Interviewer: The target is a fibronectin type III domain-containing protein from Ignavibacteriota, possibly just one domain of it.

Target sequence: MSTIPAYMQLRRSPRTLLLIVLLLPISCSVNPFDQNQVPVIGIQQEGELMINWTPGGARDVRVLKGRVDPKDSKQTRPPSQNVMWSIGMQEKPVSSPVTYGEKQEGTWSSEAKPLVSGETYTVYVLRDDPKGSGDGFTNTRNVYEAVAVFVMR

Starting minibinder: MIEFEFRLRSYDDDGEETEYIVTITWDEETGLATVKIDRDDPDPEIRKIVRRLAERVREQQASQ

A model of the two together, with the target as the first chain:
Amino acid sequence: MSTIPAYMQLRRSPRTLLLIVLLLPISCSVNPFDQNQVPVIGIQQEGELMINWTPGGARDVRVLKGRVDPKDSKQTRPPSQNVMWSIGMQEKPVSSPVTYGEKQEGTWSSEAKPLVSGETYTVYVLRDDPKGSGDGFTNTRNVYEAVAVFVMR
Amino acid sequence: MIEFEFRLRSYDDDGEETEYIVTITWDEETGLATVKIDRDDPDPEIRKIVRRLAERVREQQASQ
Repeated sequence: MSTIPAYMQLRRSPRTLLLIVLLLPISCSVNPFDQNQVPVIGIQQEGELMINWTPGGARDVRVLKGRVDPKDSKQTRPPSQNVMWSIGMQEKPVSSPVTYGEKQEGTWSSEAKPLVSGETYTVYVLRDDPKGSGDGFTNTRNVYEAVAVFVMR
Repeated sequence: MIEFEFRLRSYDDDGEETEYIVTITWDEETGLATVKIDRDDPDPEIRKIVRRLAERVREQQASQ
């Protein structure tokens, strides 16, 4: 169903519909999904595991045990035993890049568990919608997220 | 191999959302990306976005 529900359909007169549209010009604060805001993750393992992403800062970065199916939202929020490390925004977004186990001012992080060579892990990055939020009339916040699955060296 | 997964969305004239799951597999040794989209016959706009996304993956890995 569209964003203009039965309320607009109850006004069947063309003039009445036009009047309602004119009275609600700002209620359609469209915040379309911007594909350029989807995070693109980079992984480097020449020394310590380093994770980077673009664009912008992150609300949440997680290293998860195994392969995570992003279609199943319960897998991006697994039991704590499967979260090898996480770092998340408090006062400040998480800045890219991060080294595994790193702490950053204004963020919260878990204790980093040892990663095992040859095992598969998933990096999850969640950004927030830079344009979403504060008007209060609609839920306009988009979720920008991505995963990268890698084998630990 | 690094496997990336992205959720892309398109909206029709009624505001109805279509979600695409795009998997890009990056071969670190060759520098080649393989692309898979979970829907057959995505429209041209989505194909263009996916092509750009694959370029961003390559750029992101190379900047390391």

Designer: All structures and outcomes here are computed predictions, untested by experiment.

Interviewer: What does F4Y+E16P+E28R do?

Designer: It ranks far below the start, with no reliable placement on the target. Binder F4 lies against target I41 and A148, where a hydroxyl may be unwelcome. But proline can also disrupt the binder's second strand, and E28R removes a salt bridge to target R153.

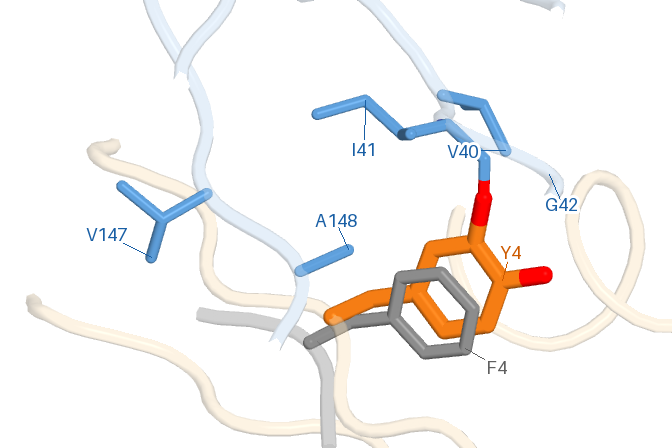
F4Y near target I41 and A148, with the old side chain gray, the new orange and target residues blue. The close-ups each come from a single predicted structure, whose polar contacts are dashed; the description keeps to bonds found in a majority of the models.

Interviewer: And I21V+E28P+Q60V?

Designer: That ranks lower. In the binder's helix, valine 60 keeps contact with target V40 but cannot make glutamine's hydrogen bonds to N52 and T54. The bridge to target R153 also disappears, while binder V21 still meets target K71.

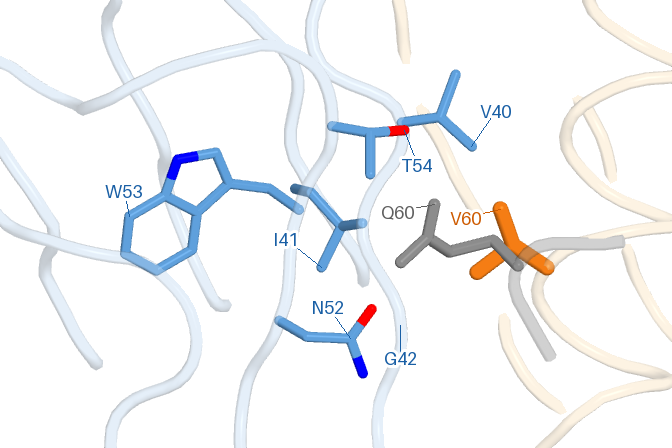
Q60V beside target V40, N52 and T54.

Interviewer: How about E3H+E5D+R56F?

Designer: It is predicted to diminish binding sharply, and the arrangement becomes uncertain. Binder E3 pairs with target R67, and binder R56 hydrogen-bonds to the backbone of target V38 and T54. Neither replacement is likely to reproduce that, and aspartate suits strands poorly.

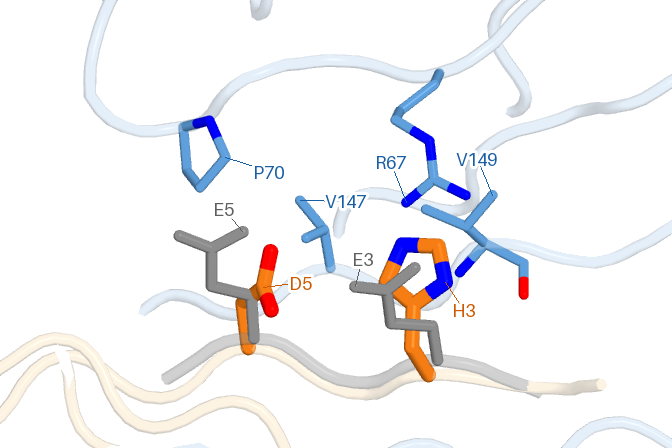
E5D and E3H, overlaid on the earlier pose, near target R67, P70, V147 and V149.

Interviewer: What about R9K+Q60A?

Designer: It ranks far higher and becomes the incumbent. Binder K9 keeps arginine's contacts with target F33 and Q35. The binder repositions, and the backbone of its A60 hydrogen-bonds to target Q44 and N52. A smaller side chain may let the helix settle closer, though neither swap is tested alone.

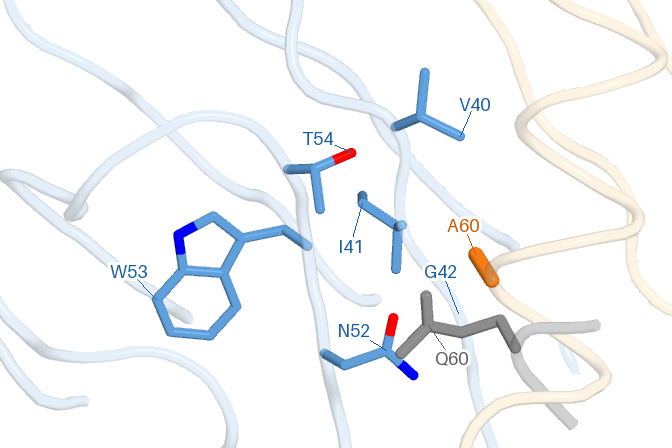
Q60A beside target V40, N52 and T54.

Interviewer: From there, E28K+D41N+R47E?

Designer: The complex is predicted to be greatly destabilized. Lysine at binder loop position 28 faces target R153, trading attraction for likely repulsion, and binder A60 loses its backbone bonds. The other swaps lie away from the interface.

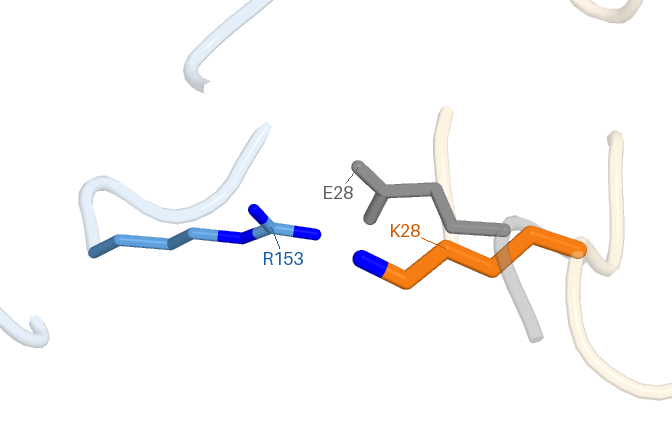
E28K near target R153.

Interviewer: What happens with E5K+F6A+S10V?

Designer: It is predicted to boost binding, and all these swaps carry forward. In the binder's first strand, lysine 5 removes a negative charge near target D69 and keeps the backbone pairing with V147. Alanine 6 may make room for binder F4, which now reaches target P39, V40 and A146. Binder V10 only grazes target Q35.

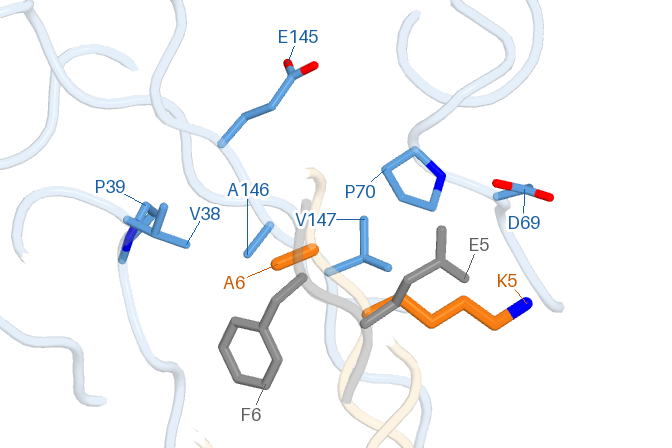
E5K and F6A near target V38, D69, A146 and V147.

Interviewer: And K5L+I21V?

Designer: Far lower than the incumbent. Binder L5 still meets target P70 and V147, and binder V21 still meets target K71, so the contacts don't explain the drop.

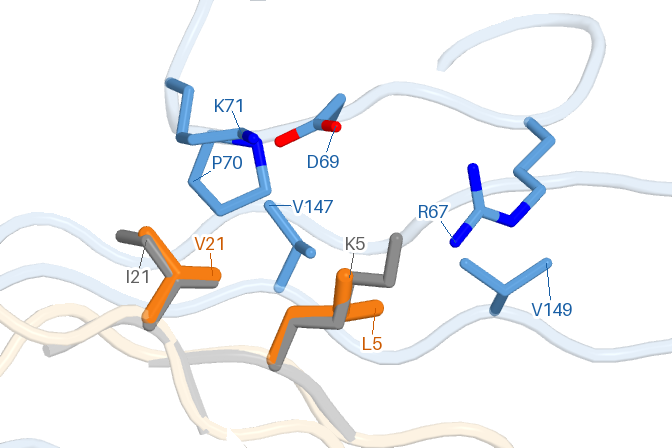
K5L and I21V near target P70, K71 and V147.

Interviewer: How does E3L+F4S fare?

Designer: It ranks much lower, without a dependable docking. Leucine cannot form the salt bridge to target R67, and serine is probably too small and polar to cover target P39, V40, I41 and A146.

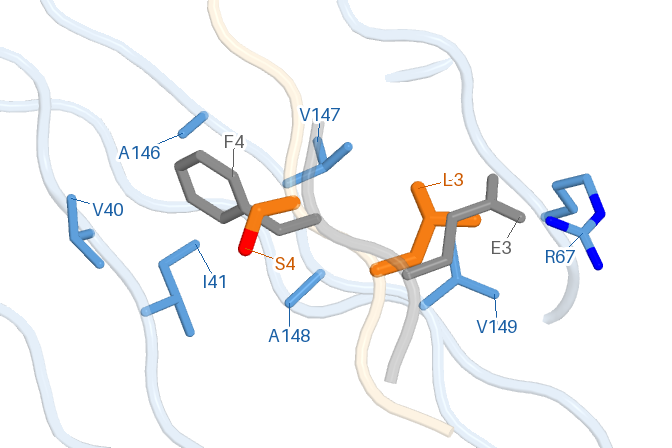
F4S and E3L, overlaid on the earlier pose, near target V40, I41, R67 and A146.

Interviewer: And R7I+I21V+R56F?

Designer: Predicted binding falls steeply, and the binder's position is unresolved. Binder R7 bridges to target E145, and R56 donates hydrogen bonds to the target's backbone. Hydrophobic replacements can do neither, though the blame can't be apportioned.

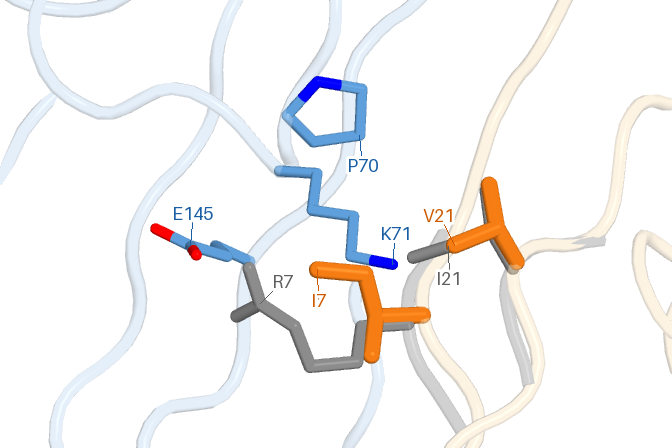
R7I and I21V, overlaid on the earlier pose, near target P70, K71 and E145.

Interviewer: What about K5S+R7N?

Designer: It ranks about level, so the incumbent stays. Binder S5 preserves the backbone pairing with target V147, while binder N7 gives up the bridge to target E145. Neither positive charge seems essential.

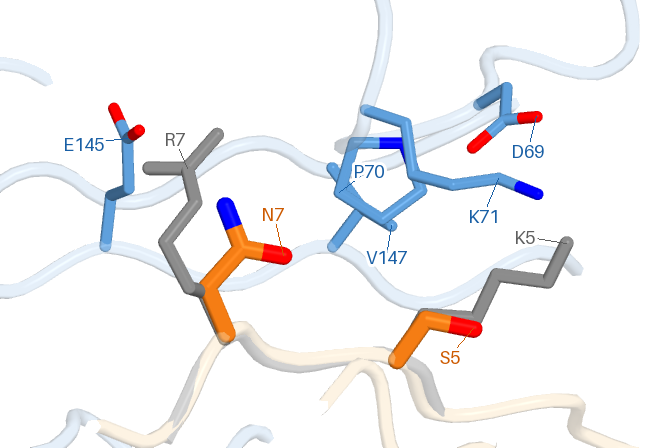
K5S and R7N near target P70, E145 and V147.

Interviewer: Then E3F+I21V+A60I?

Designer: It ranks far lower, and no trustworthy complex emerges. Phenylalanine cannot balance the charge of target R67, and a branched residue at binder position 60 may crowd the helix away from target Q44.

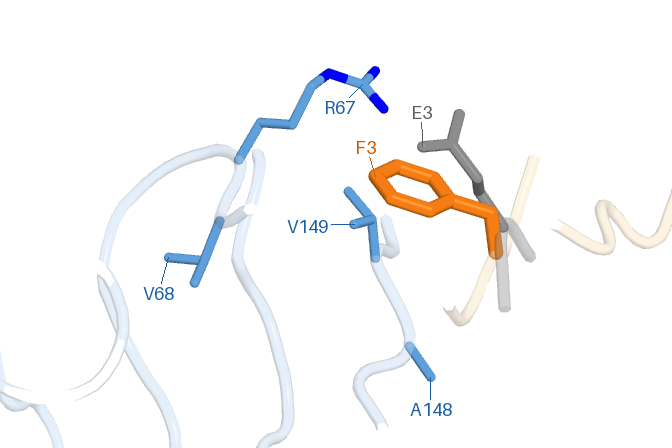
E3F, overlaid on the earlier pose, near target R67 and V149.

Interviewer: What does V50A+Q61N+S63N do?

Designer: It is predicted to stabilize the complex and takes over as incumbent. The shorter binder N61 keeps hydrogen bonds to the backbone of target I41 and I43, and binder L8 gains target F33. Binder positions 61 and 63 both release target Q44, and A50 makes no lasting contact, so the gain has no clear explanation.

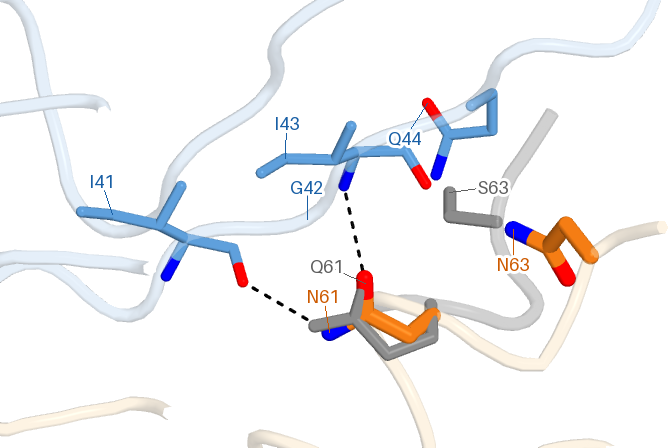
Q61N and S63N beside target I41, I43 and Q44.

Interviewer: And A6I+N63A?

Designer: That step ranks much lower. Binder I6 rests against target V38, but binder F4 leaves target P39, V40 and A146 for A148, as when position 6 was phenylalanine. Bulk here seems to displace the ring. Position 63 stays off the target.

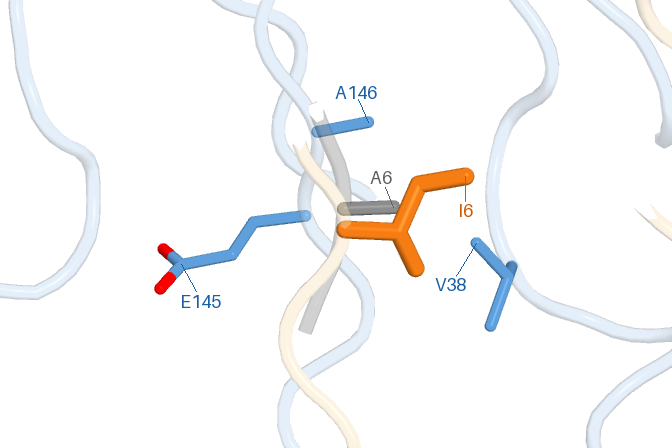
A6I near target V38, E145 and A146.

Interviewer: How about Y11P+V35A+P44A?

Designer: Predicted binding is essentially unchanged, and the swaps are dropped. Binder position 11 loses target P32 and F33, but binder E17 picks up a hydrogen bond to that phenylalanine's backbone, perhaps compensating. The other swaps are outside the interface.

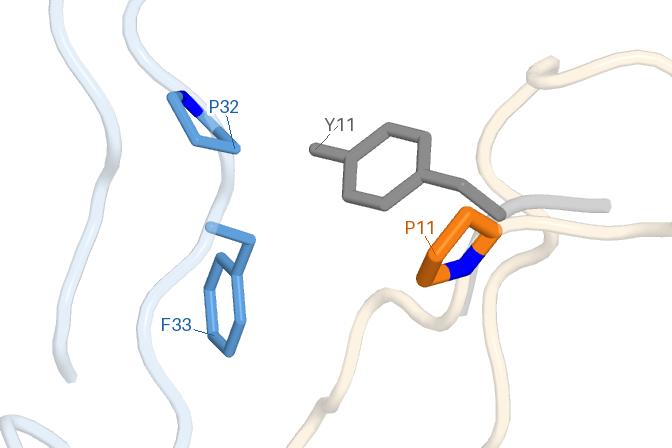
Y11P near target P32 and F33.

Interviewer: And F4M+Y11F+E19F?

Designer: It is predicted to destabilize the complex severely. Flexible binder M4 retains only target V40 from the ring's patch, and binder F11 and F19 find no stable partners. Since losing binder Y11 was tolerated before, position 4 is the likelier cause.

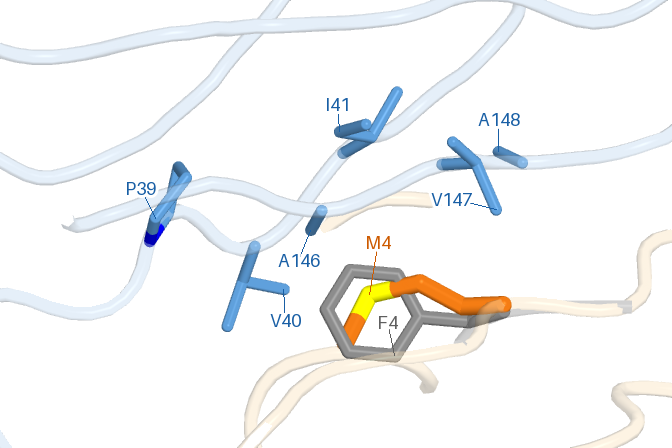
F4M among target P39, V40, I41 and A146.

Interviewer: What of F4L+A60N?

Designer: It ranks lower. Binder L4 holds target I41 and A146 but misses P39 and V40. Binder N60 hydrogen-bonds to target N52, yet binder N61 loses its bonds to the target's backbone, again suggesting that a larger residue at 60 shifts the helix.

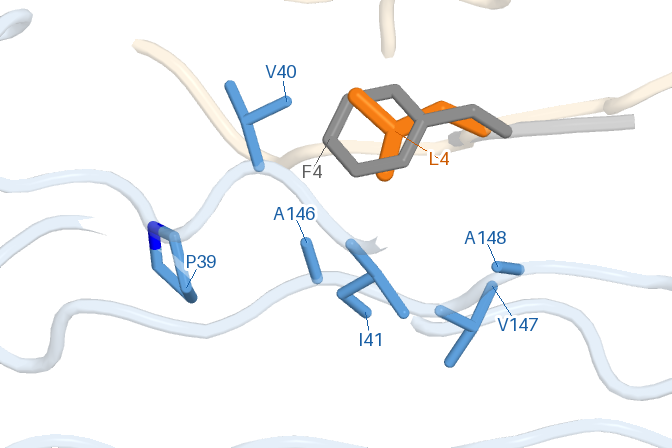
F4L among target P39, V40, I41 and A146.

Interviewer: And T25L+I49V?

Designer: The ranking hardly moves, so the incumbent stands. Valine in the binder's helix touches target Q35 as isoleucine does, and binder position 25 stays clear of the target.

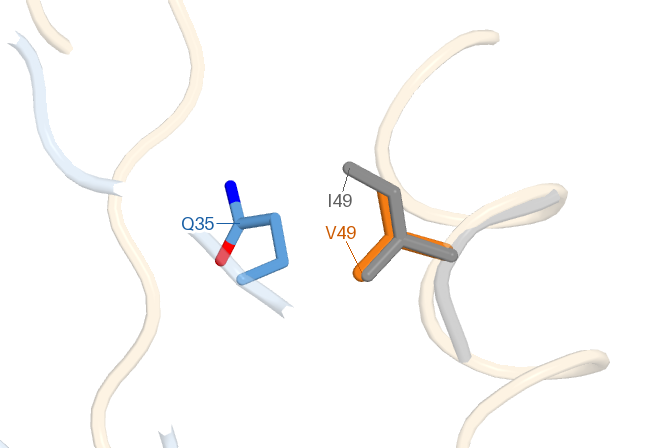
I49V beside target Q35.

Interviewer: How does I2V+E3N+I49F do?

Designer: It is predicted to diminish binding. Binder V2 only brushes target I43, and binder N3 keeps the backbone pairing with target V149 but loses the bridge to R67. Binder F49 adds target N36, apparently without offsetting those losses.

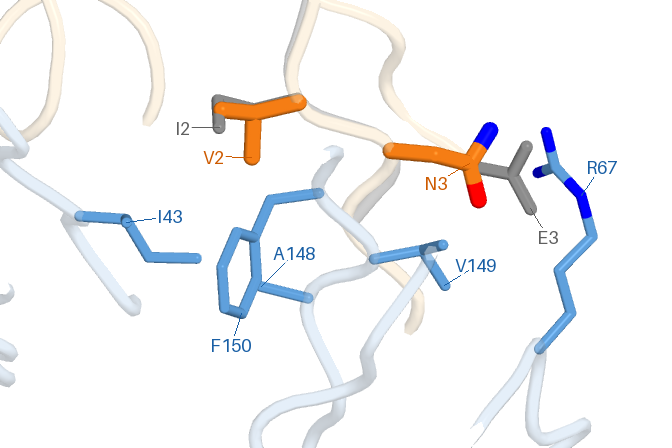
E3N and I2V near target I43, R67 and V149.

Interviewer: Which design comes out best?

Designer: The one carrying E5K+F6A+R9K+S10V+V50A+Q60A+Q61N+S63N, which ranks far above the start and has a confidently predicted interface.

Its sequence: MIEFKARLKVYDDDGEETEYIVTITWDEETGLATVKIDRDDPDPEIRKIARRLAERVREANANQ

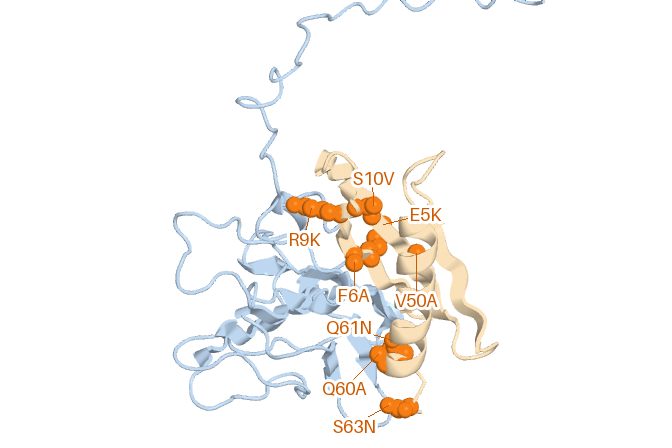
The whole final complex, with the target pale blue, the binder pale orange and side chains differing from the start as orange spheres.

Interviewer: So what does this target want from a binder?

Designer: The predictions favor a strand that pairs, through the backbone of binder positions 3 and 5, with target V149 and V147. They favor glutamate at 3 facing target R67, phenylalanine at 4 covering target P39, V40, I41 and A146, and a small neighbor at 6. Lysine or serine suits position 5. In the binder's helix, they favor R56 and N61 hydrogen-bonding to the target's backbone, with alanine at 60. Binder positions 7, 11 and 49 allow some substitution.

Avoid replacing binder E3, F4 or R56, enlarging positions 6 or 60, or putting a positive charge opposite target R153. Every step containing I21V also ranks lower, so isoleucine is the safer choice there. Because the swaps always come in groups, each of these preferences is an inference.